The site targeted here on bacterial HPr poses a problem of mixed chemistry. A helix displays the nonpolar side chains of I57, L58, L61 and M62, while polar and charged groups such as N53, S56 and K37 lie around them. A binder has to cover the oily surface without leaving polar groups on either protein stripped of water and short of partners.

Target sequence: MRKPSTKYCAKKTKSFKIVNNSGLHARAAAEFVKVAKKFPADIAVKKGALSVNGKSILAVLMLGAENGDTIEIEATGPKAEEALKHLEELIQAGFHE

Starting binder sequence: SNAELRRERAALRRQLRGEMPEFLALVERHPRVPSPLARRVYELAMAGRMDEGIQAVVDQVYP

Computed backbone of the complex, before any changes:
């Protein structure tokens, strides 16, 4: 009761460089959210001081992440590590642009 | 296929409409969105001109 699994309570955080020309604009934001919504973990996406809901297309879009920027993704809850791995694969594939 | 692309675009528009309350709240607190722009975006959304409101914010955030 008092000791929830560390997988469910632990935050997993990883940073990624944006490699596609459009950044997290339009279609890339939609693809990001599509992947993020497959996982029950809470997803926050950060750039500088701004942190947005990683499961909202418009929120991700408003982050202003462009080609060459580094974003930080924080996943909390069930399957957080799996979520980060899938998001990493998407980002490194340049959102399939 | 063109039919698949049209279906995907329609689904995207529906999802964005559902996100409008959260979007408008974020616009009001966004550090790069001045208050006059936030008011204009709200008015565009209320007039059913969602795409124009979104584009205005995008232009401000992605110079």
């Amino acid at each position: 009761m008092r000791k929830p699994s560390t997988k469910y309570c632990a935050k997993k955080t990883k940073s990624f460089k944006i490699v596609n020309n459009s950044g997290l604009h339009a279609r890339a934001a939609a693809e990001f959210v599509k992947v993020a919504k497959k996982f029950p973990a809470d997803i926050a996406v950060k750039k500088g001081a701004l942190s947005v809901n990683g499961k909202s297309i418009l929120a991700v879009l408003m982050l202003g992440a462009e080609n060459g920027d580094t974003i930080e993704i924080e996943a909390t809850g069930p399957k957080a590590e799996e979520a980060l791995k899938h998001l990493e694969e998407l980002i490194q594939a340049g959102f399939h642009e | 296929s063109n039919a698949e692309l049209r279906r995907e675009r329609a689904a995207l528009r529906r999802q964005l409409r559902g996100e409008m309350p959260e979007f408008l709240a974020l616009v009001e607190r966004h550090p790069r969105v001045p208050s006059p722009l936030a008011r204009r975006v709200y008015e565009l959304a209320m007039a059913g001109r969602m795409d124009e409101g979104i584009q205005a914010v995008v232009d401000q955030v992605y110079p």

The binder is a 63-residue minibinder with three helices. Each design is compared with its parent, the best design up to that point, and all mutations are in the binder. Every structure and binding effect described here is inferred by computation, and none is measured.

## Design 1: E28Q/Q55E

E28Q/Q55E gives a predicted gain. Neither binder position, 28 in helix 1 or 55 in helix 3, touches the target steadily before or after, so the contacts do not explain it. The pair moves a negative charge between helices without changing the net charge. This design becomes the parent.

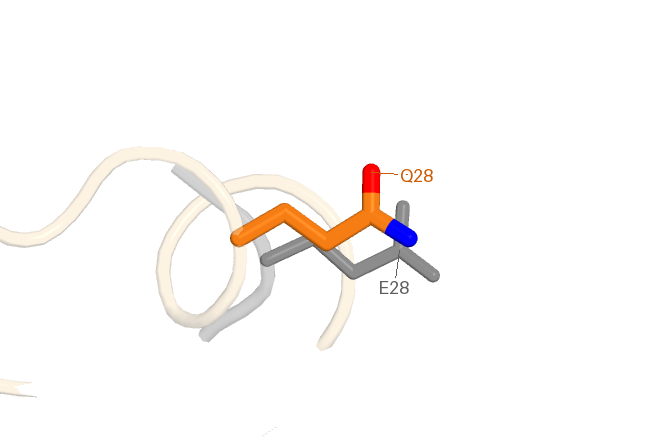
E28Q, with no target residue near enough to draw; in the close-ups, old side chains are gray, new ones orange and target residues blue. Dashes in these pictures mark polar contacts in a single prediction; only those that persist from model to model count as bonds in the text.

## Design 2: E22Y/F23R

With E22Y/F23R, predicted affinity falls sharply. In the parent's helix 1, E22 hydrogen bonds to target N53, and F23 rests against target L58 and M62. The variant has no reliable binding pose. Putting charged arginine against two nonpolar side chains is plausibly costly, though replacing the glutamate may also contribute.

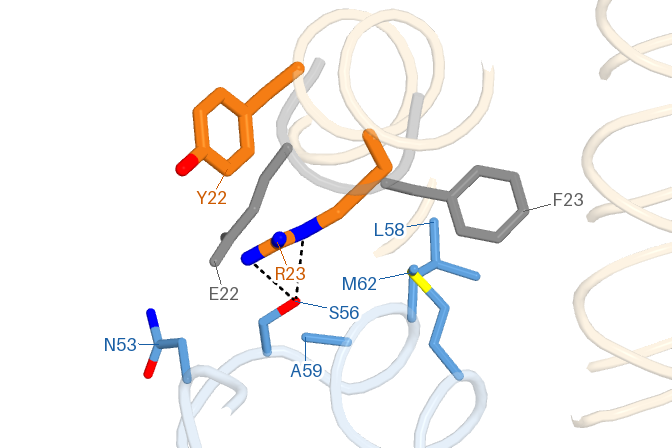
F23R and E22Y with target N53, S56, L58, A59 and M62.

## Design 3: F23K/V58L

F23K/V58L is computed to be strongly unfavorable. The parent's F23 covers target L58 and M62, and its V58, in helix 3, lies against target H25 and L61. No dependable pose emerges for the variant. Lysine again brings charge to an oily patch, while the larger leucine could crowd its neighbors; their effects cannot be separated.

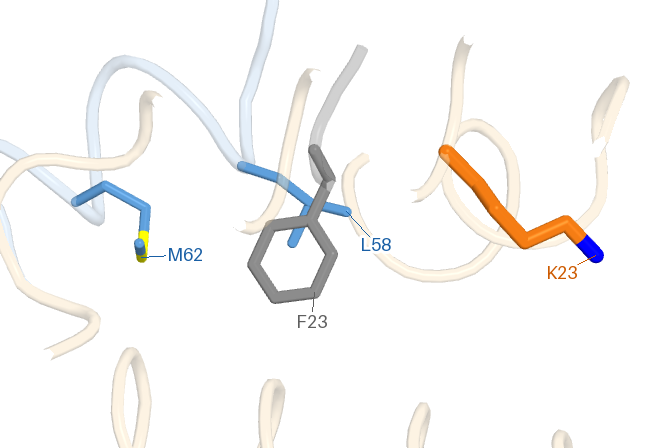
F23K, laid onto the parent's pose, with target L58 and M62.

## Design 4: L16Y/R29V

The modelled interaction gets much weaker with L16Y/R29V, both in helix 1. Tyrosine keeps the leucine's contacts with target I57 and L58, but valine cannot make the hydrogen bond that the parent's R29 donates to the backbone of target S51. Binder E19 also loses its packing against target I57, and binder V58 leaves target H25. The bulky ring may disturb the fit, the missing bond may matter, or both.

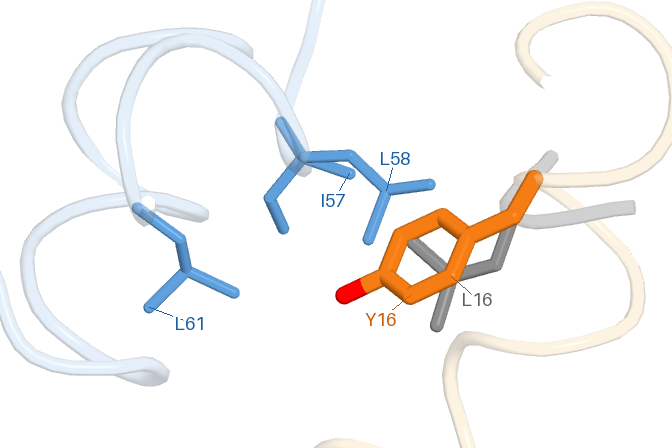
L16Y with target I57, L58 and L61.

## Design 5: L12I/E22L

L12I/E22L brings a large predicted loss. Binder L12 only grazes target I57 in the parent, whereas binder E22 both touches and hydrogen bonds to target N53. The variant cannot be placed with confidence. Leucine offers the asparagine no polar partner, a reasonable suspect, although isoleucine's branch near the backbone may also suit helix 1 less well.

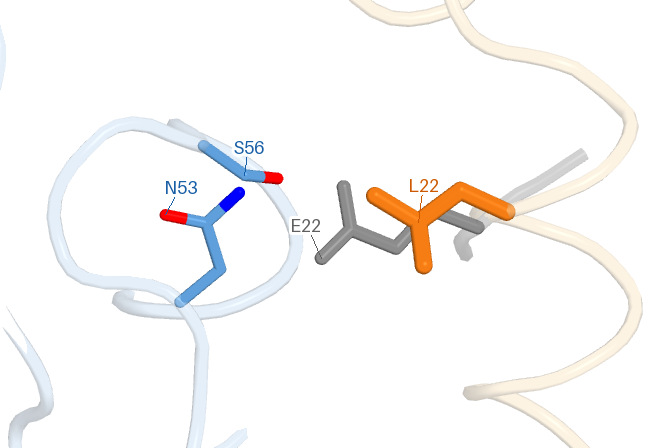
E22L, superimposed on the parent's pose, with target N53 and S56.

## Design 6: L16D/I54E

For L16D/I54E, the predicted effect is strongly negative. The parent's L16 contacts target I57 and L58, and its I54 reaches that same leucine from helix 3. The variant's pose is uncertain. Both mutations replace hydrocarbon with carboxylate, which would probably have to shed water here with little compensation.

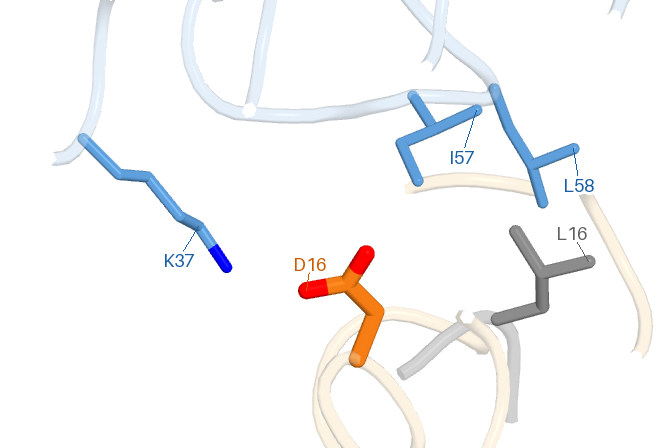
L16D, placed on the parent's pose, with target K37, I57 and L58.

## Design 7: E19S

Predicted affinity rises with E19S. In the parent, this helix 1 glutamate hydrogen bonds to target S56 and to the backbone of target I57 and L58; serine merely brushes S56. The pose shifts, and binder M20 now meets target L58, binder V33 meets target M62, and binder P34 meets target L63. In exchange, binder R29 loses its bond to the backbone of target S51, and binder H30 loses both its backbone bond and its packing with target M62.

Giving up hydrogen bonds can therefore pay. One reading is that the long, charged side chain is costly to bury, and that a small neutral one lets the nonpolar surfaces settle together. E19S is carried forward into the new parent.

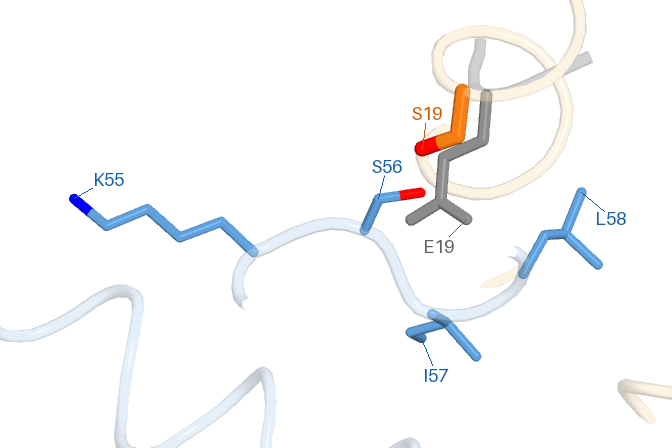
E19S with target K55, S56, I57 and L58.

## Design 8: F23V/P34I

F23V/P34I leads to a large predicted loss. Binder V23 still touches target L58 and M62 and adds A59, but I34, in the loop after helix 1, lacks the proline's contact with target L63. Binder L26 also parts from target A59, and binder V33 from target M62. Valine may touch the same residues while filling less space than the ring, and the loop mutation may add to the cost.

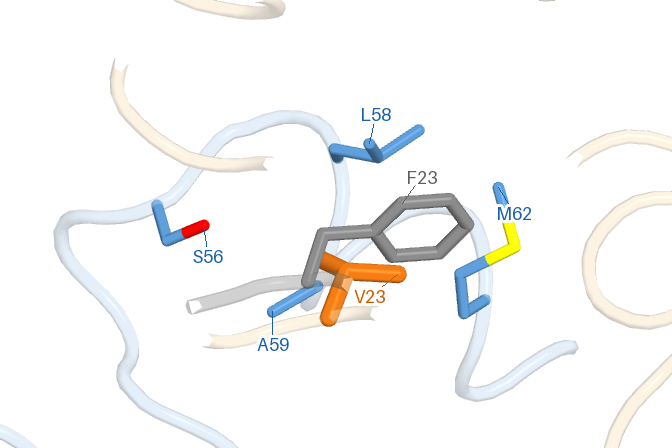
F23V with target S56, L58, A59 and M62.

## Design 9: E22K/F23L

E22K/F23L makes the modelled interaction far weaker. The parent's hydrogen bond from E22 to target N53 and its F23 packing against target L58 and M62 give way to an unresolved pose. Leucine preserves nonpolar character but not the broad, flat ring, and lysine reverses the neighboring charge. Either could be responsible.

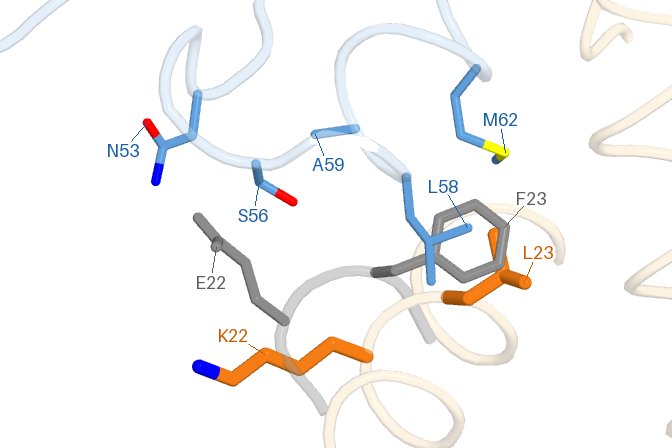
F23L and E22K with target N53, S56, L58, A59 and M62.

## Design 10: F23V/V41I

Predicted affinity drops steeply for F23V/V41I. As in design 8, binder V23 touches target L58, A59 and M62, while binder L26 loses A59. In helix 2, I41 only skims target L58, which the valine contacts firmly. Binder Q15 also leaves target I57, and binder A38 leaves target L61. Two similar outcomes cast suspicion on F23V, although it is not tested alone.

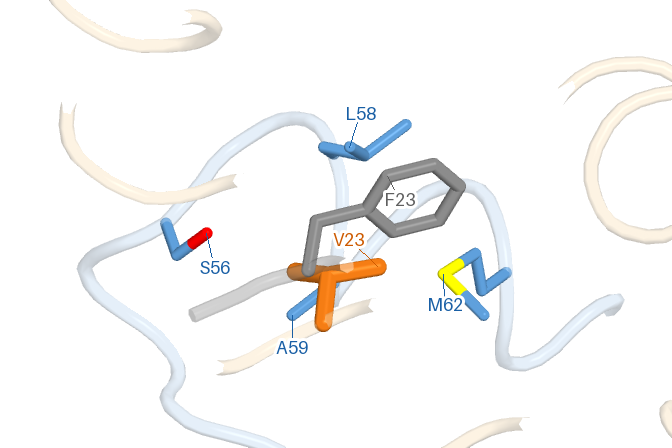
F23V with target S56, L58, A59 and M62.

## Design 11: L26W

On its own, L26W is computed to be highly unfavorable. The parent's leucine, in helix 1, fits against target V52, A59 and M62, and with tryptophan there is no trustworthy pose. Both residues are hydrophobic, so size and shape are the likely issue: the rigid double ring probably exceeds the room available.

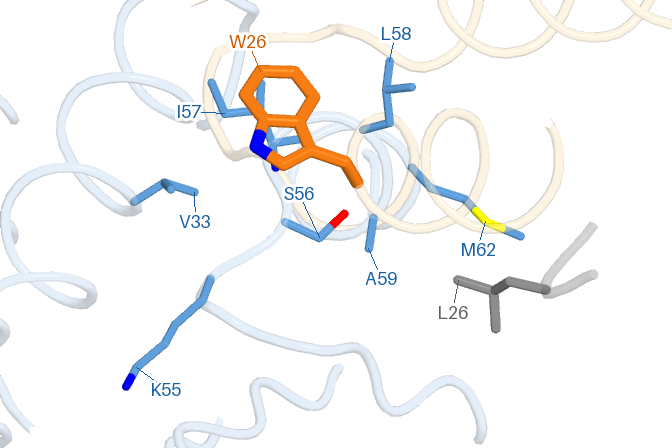
L26W, laid onto the parent's pose, with target V33, K55, S56, I57, L58, A59 and M62.

## Design 12: H30N

H30N leaves predicted affinity about the same. Histidine and asparagine both lie against target L50 from this binder loop position, suggesting that the contact does not need a ring. The parent keeps H30.

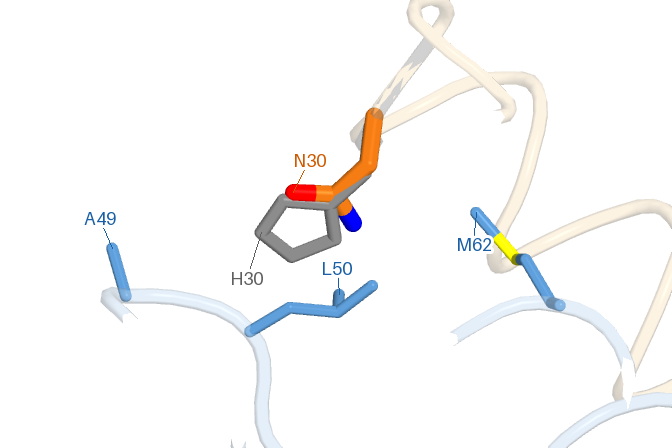
H30N with target A49, L50 and M62.

## Design 13: L16I/Y62W

The predicted effect of L16I/Y62W is negative and large. The parent's L16 sits against target I57 and L58, while its Y62, near the chain's end, makes only glancing contact with target K34. The variant yields no convincing pose. Moving the branch point at position 16 could spoil the packing, but the larger terminal ring cannot be excluded.

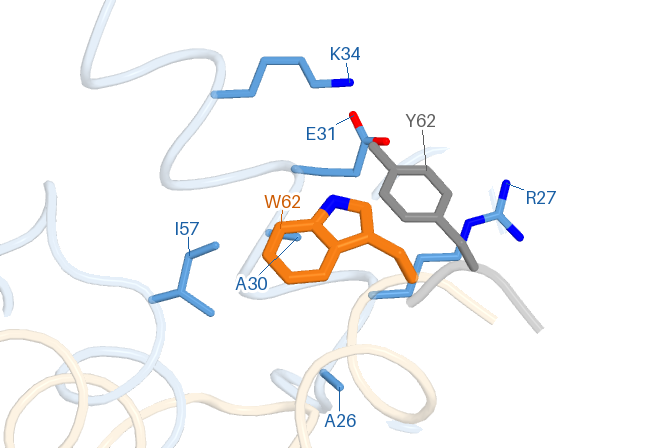
Y62W, superimposed on the parent's pose, with target A26, R27, A30, E31, K34 and I57.

## Design 14: A25K

A25K is computed to be roughly neutral. Neither side chain makes lasting contact with the target from this helix 1 position, so the added charge can presumably stay in water. The mutation is not carried forward.

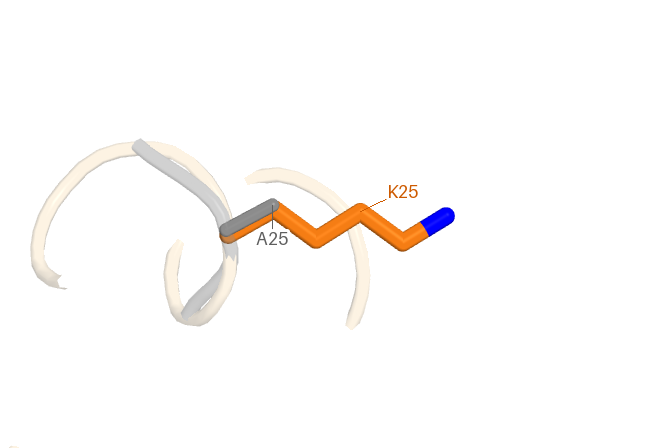
A25K, with no target residue close enough to be drawn.

## Design 15: L37I/V61I

With L37I/V61I, the modelled interaction gets weaker. In binder helix 2, I37 retains only a trace of the leucine's contact with target L61, which binder A38 also loses. In helix 3, I61 keeps target A26 but trades A30 for R27, and binder P34 moves from target L63 to L50. Looser coverage of target L61 may explain the cost of these chemically conservative changes.

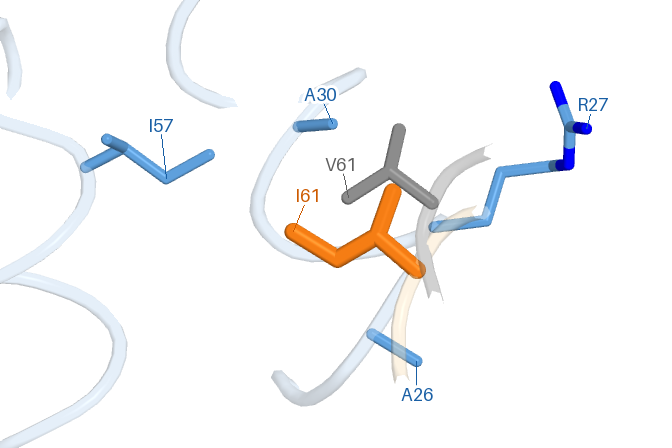
V61I with target A26, R27, A30 and I57.

## Design 16: M20V/P34W

M20V/P34W gives a predicted loss. The shorter valine in helix 1 scarcely reaches target L58, which the methionine covers. Tryptophan exchanges the proline's packing against target L63 for faint contacts with target L50, M62, L63 and G64. Binder S19 gains contact with target S56, and binder L26 with target L50, but these apparently do not compensate.

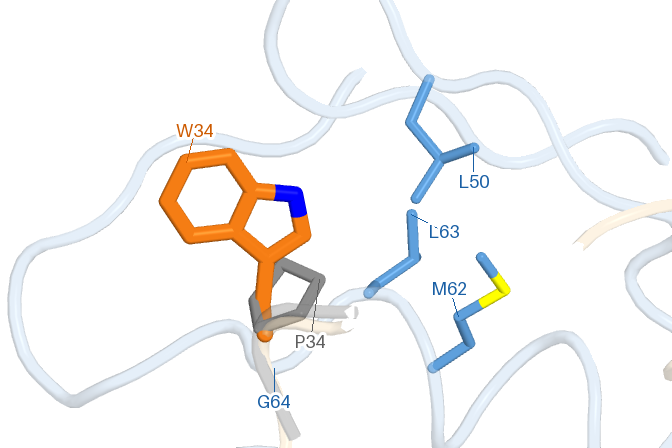
P34W with target L50, M62, L63 and G64.

## Design 17: Q15F/V57E

Q15F/V57E sends predicted affinity far down. The parent's Q15, in helix 1, rests on target I57, and its V57, in helix 3, lightly touches target A26 and L58. The variant has no well-defined pose. Phenylalanine may be too bulky at 15, or glutamate at 57 may put charge too near the nonpolar patch.

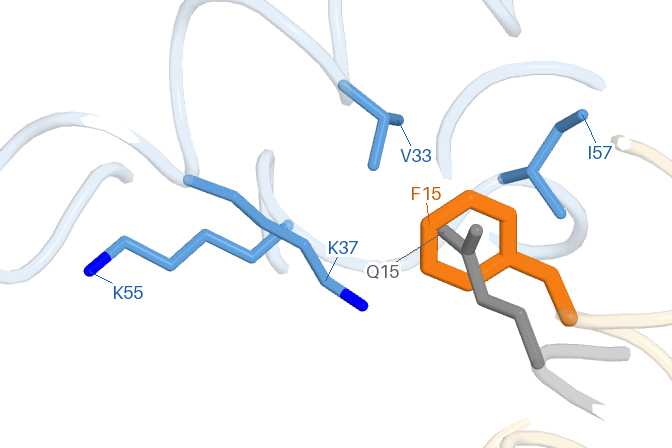
Q15F with target V33, K37, K55 and I57.

## Design 18: Q15E/P34A

Q15E/P34A is computed to be favorable. Binder E15 keeps the glutamine's contact with target I57 and adds a salt bridge to target K37. Binder A34 only brushes target M62, L63 and G64, where proline sits firmly against L63. The new charge pair is a plausible source of the gain, although alanine may also relax the loop. Both mutations enter the parent.

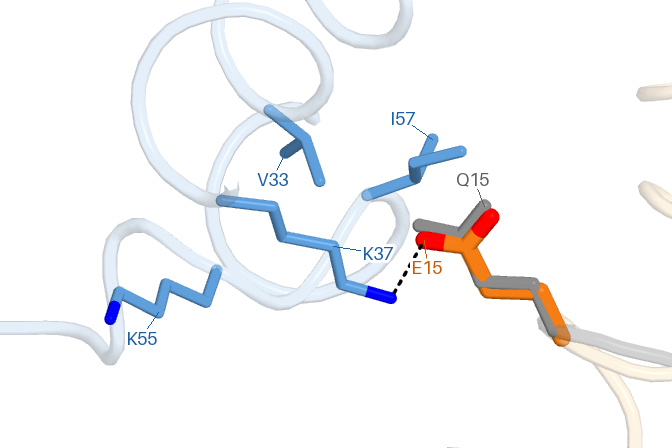
Q15E with target V33, K37, K55 and I57.

## Design 19: S35L/V41L

For S35L/V41L, the modelled interaction becomes much weaker. The parent's loop residue S35 hydrogen bonds to the backbone of target L61 and touches target M62; leucine has no hydroxyl and hardly reaches L61. Binder L41 keeps the valine's contact with target L58, and binder L12 gains target I57, but binder L37 and A38 both lose target L61. The serine may hold the start of helix 2 in place, though crowding by L41 is also possible. The parent stays.

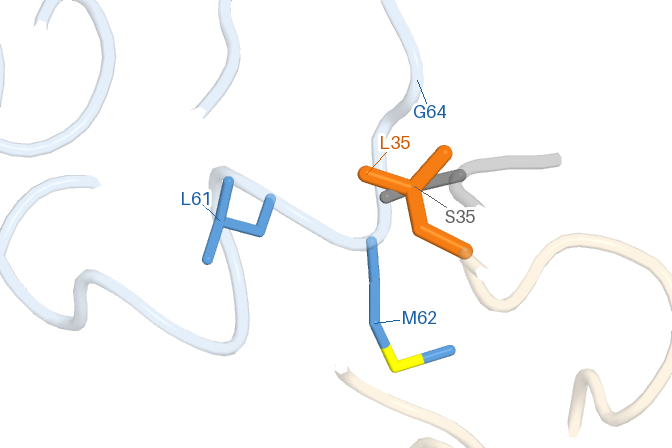
S35L with target L61, M62 and G64.

## The resulting binder

The best design overall is design 18, which carries Q15E/E19S/E28Q/P34A/Q55E. It shows a large predicted gain over the start, and its interface is modelled with confidence.

Final binder sequence: SNAELRRERAALRRELRGSMPEFLALVQRHPRVASPLARRVYELAMAGRMDEGIEAVVDQVYP

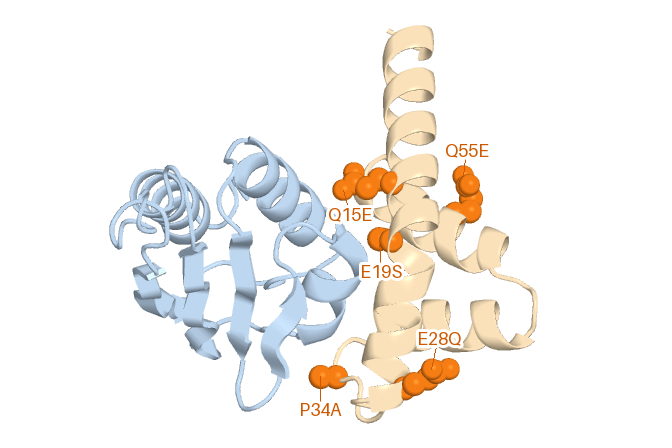
The final complex, with the target pale blue, the binder pale orange and side chains that differ from the start as orange spheres.

## What this target wants

The predictions favor closely fitted nonpolar coverage of target I57, L58, L61 and M62. Binder F23 spans target L58 and M62, with leucine at 16 covering I57 and L58 and leucine at 26 fitting against V52, A59 and M62. Binder M20 and V41 add to the coverage of target L58, binder V27 and V33 to M62, and binder L37 and A38 to L61. Binder V61 meets target A26 and A30.

Around this core, the predictions favor polar groups with specific partners: binder E15 with target K37, binder E22 with target N53, and binder S35 with the backbone of target L61. At binder position 19, small neutral serine is preferred to glutamate, the only predicted gain traced to a single mutation. Binder positions 25 and 30 tolerate the polar replacements tried.

The predictions argue against tryptophan at binder position 26, against charge facing the oily patch, and against assuming that similar hydrophobic residues are interchangeable. Every design replacing binder L16, E22 or F23 brings a large predicted loss, but each carries a second mutation, so the case for keeping them rests on a recurring pattern.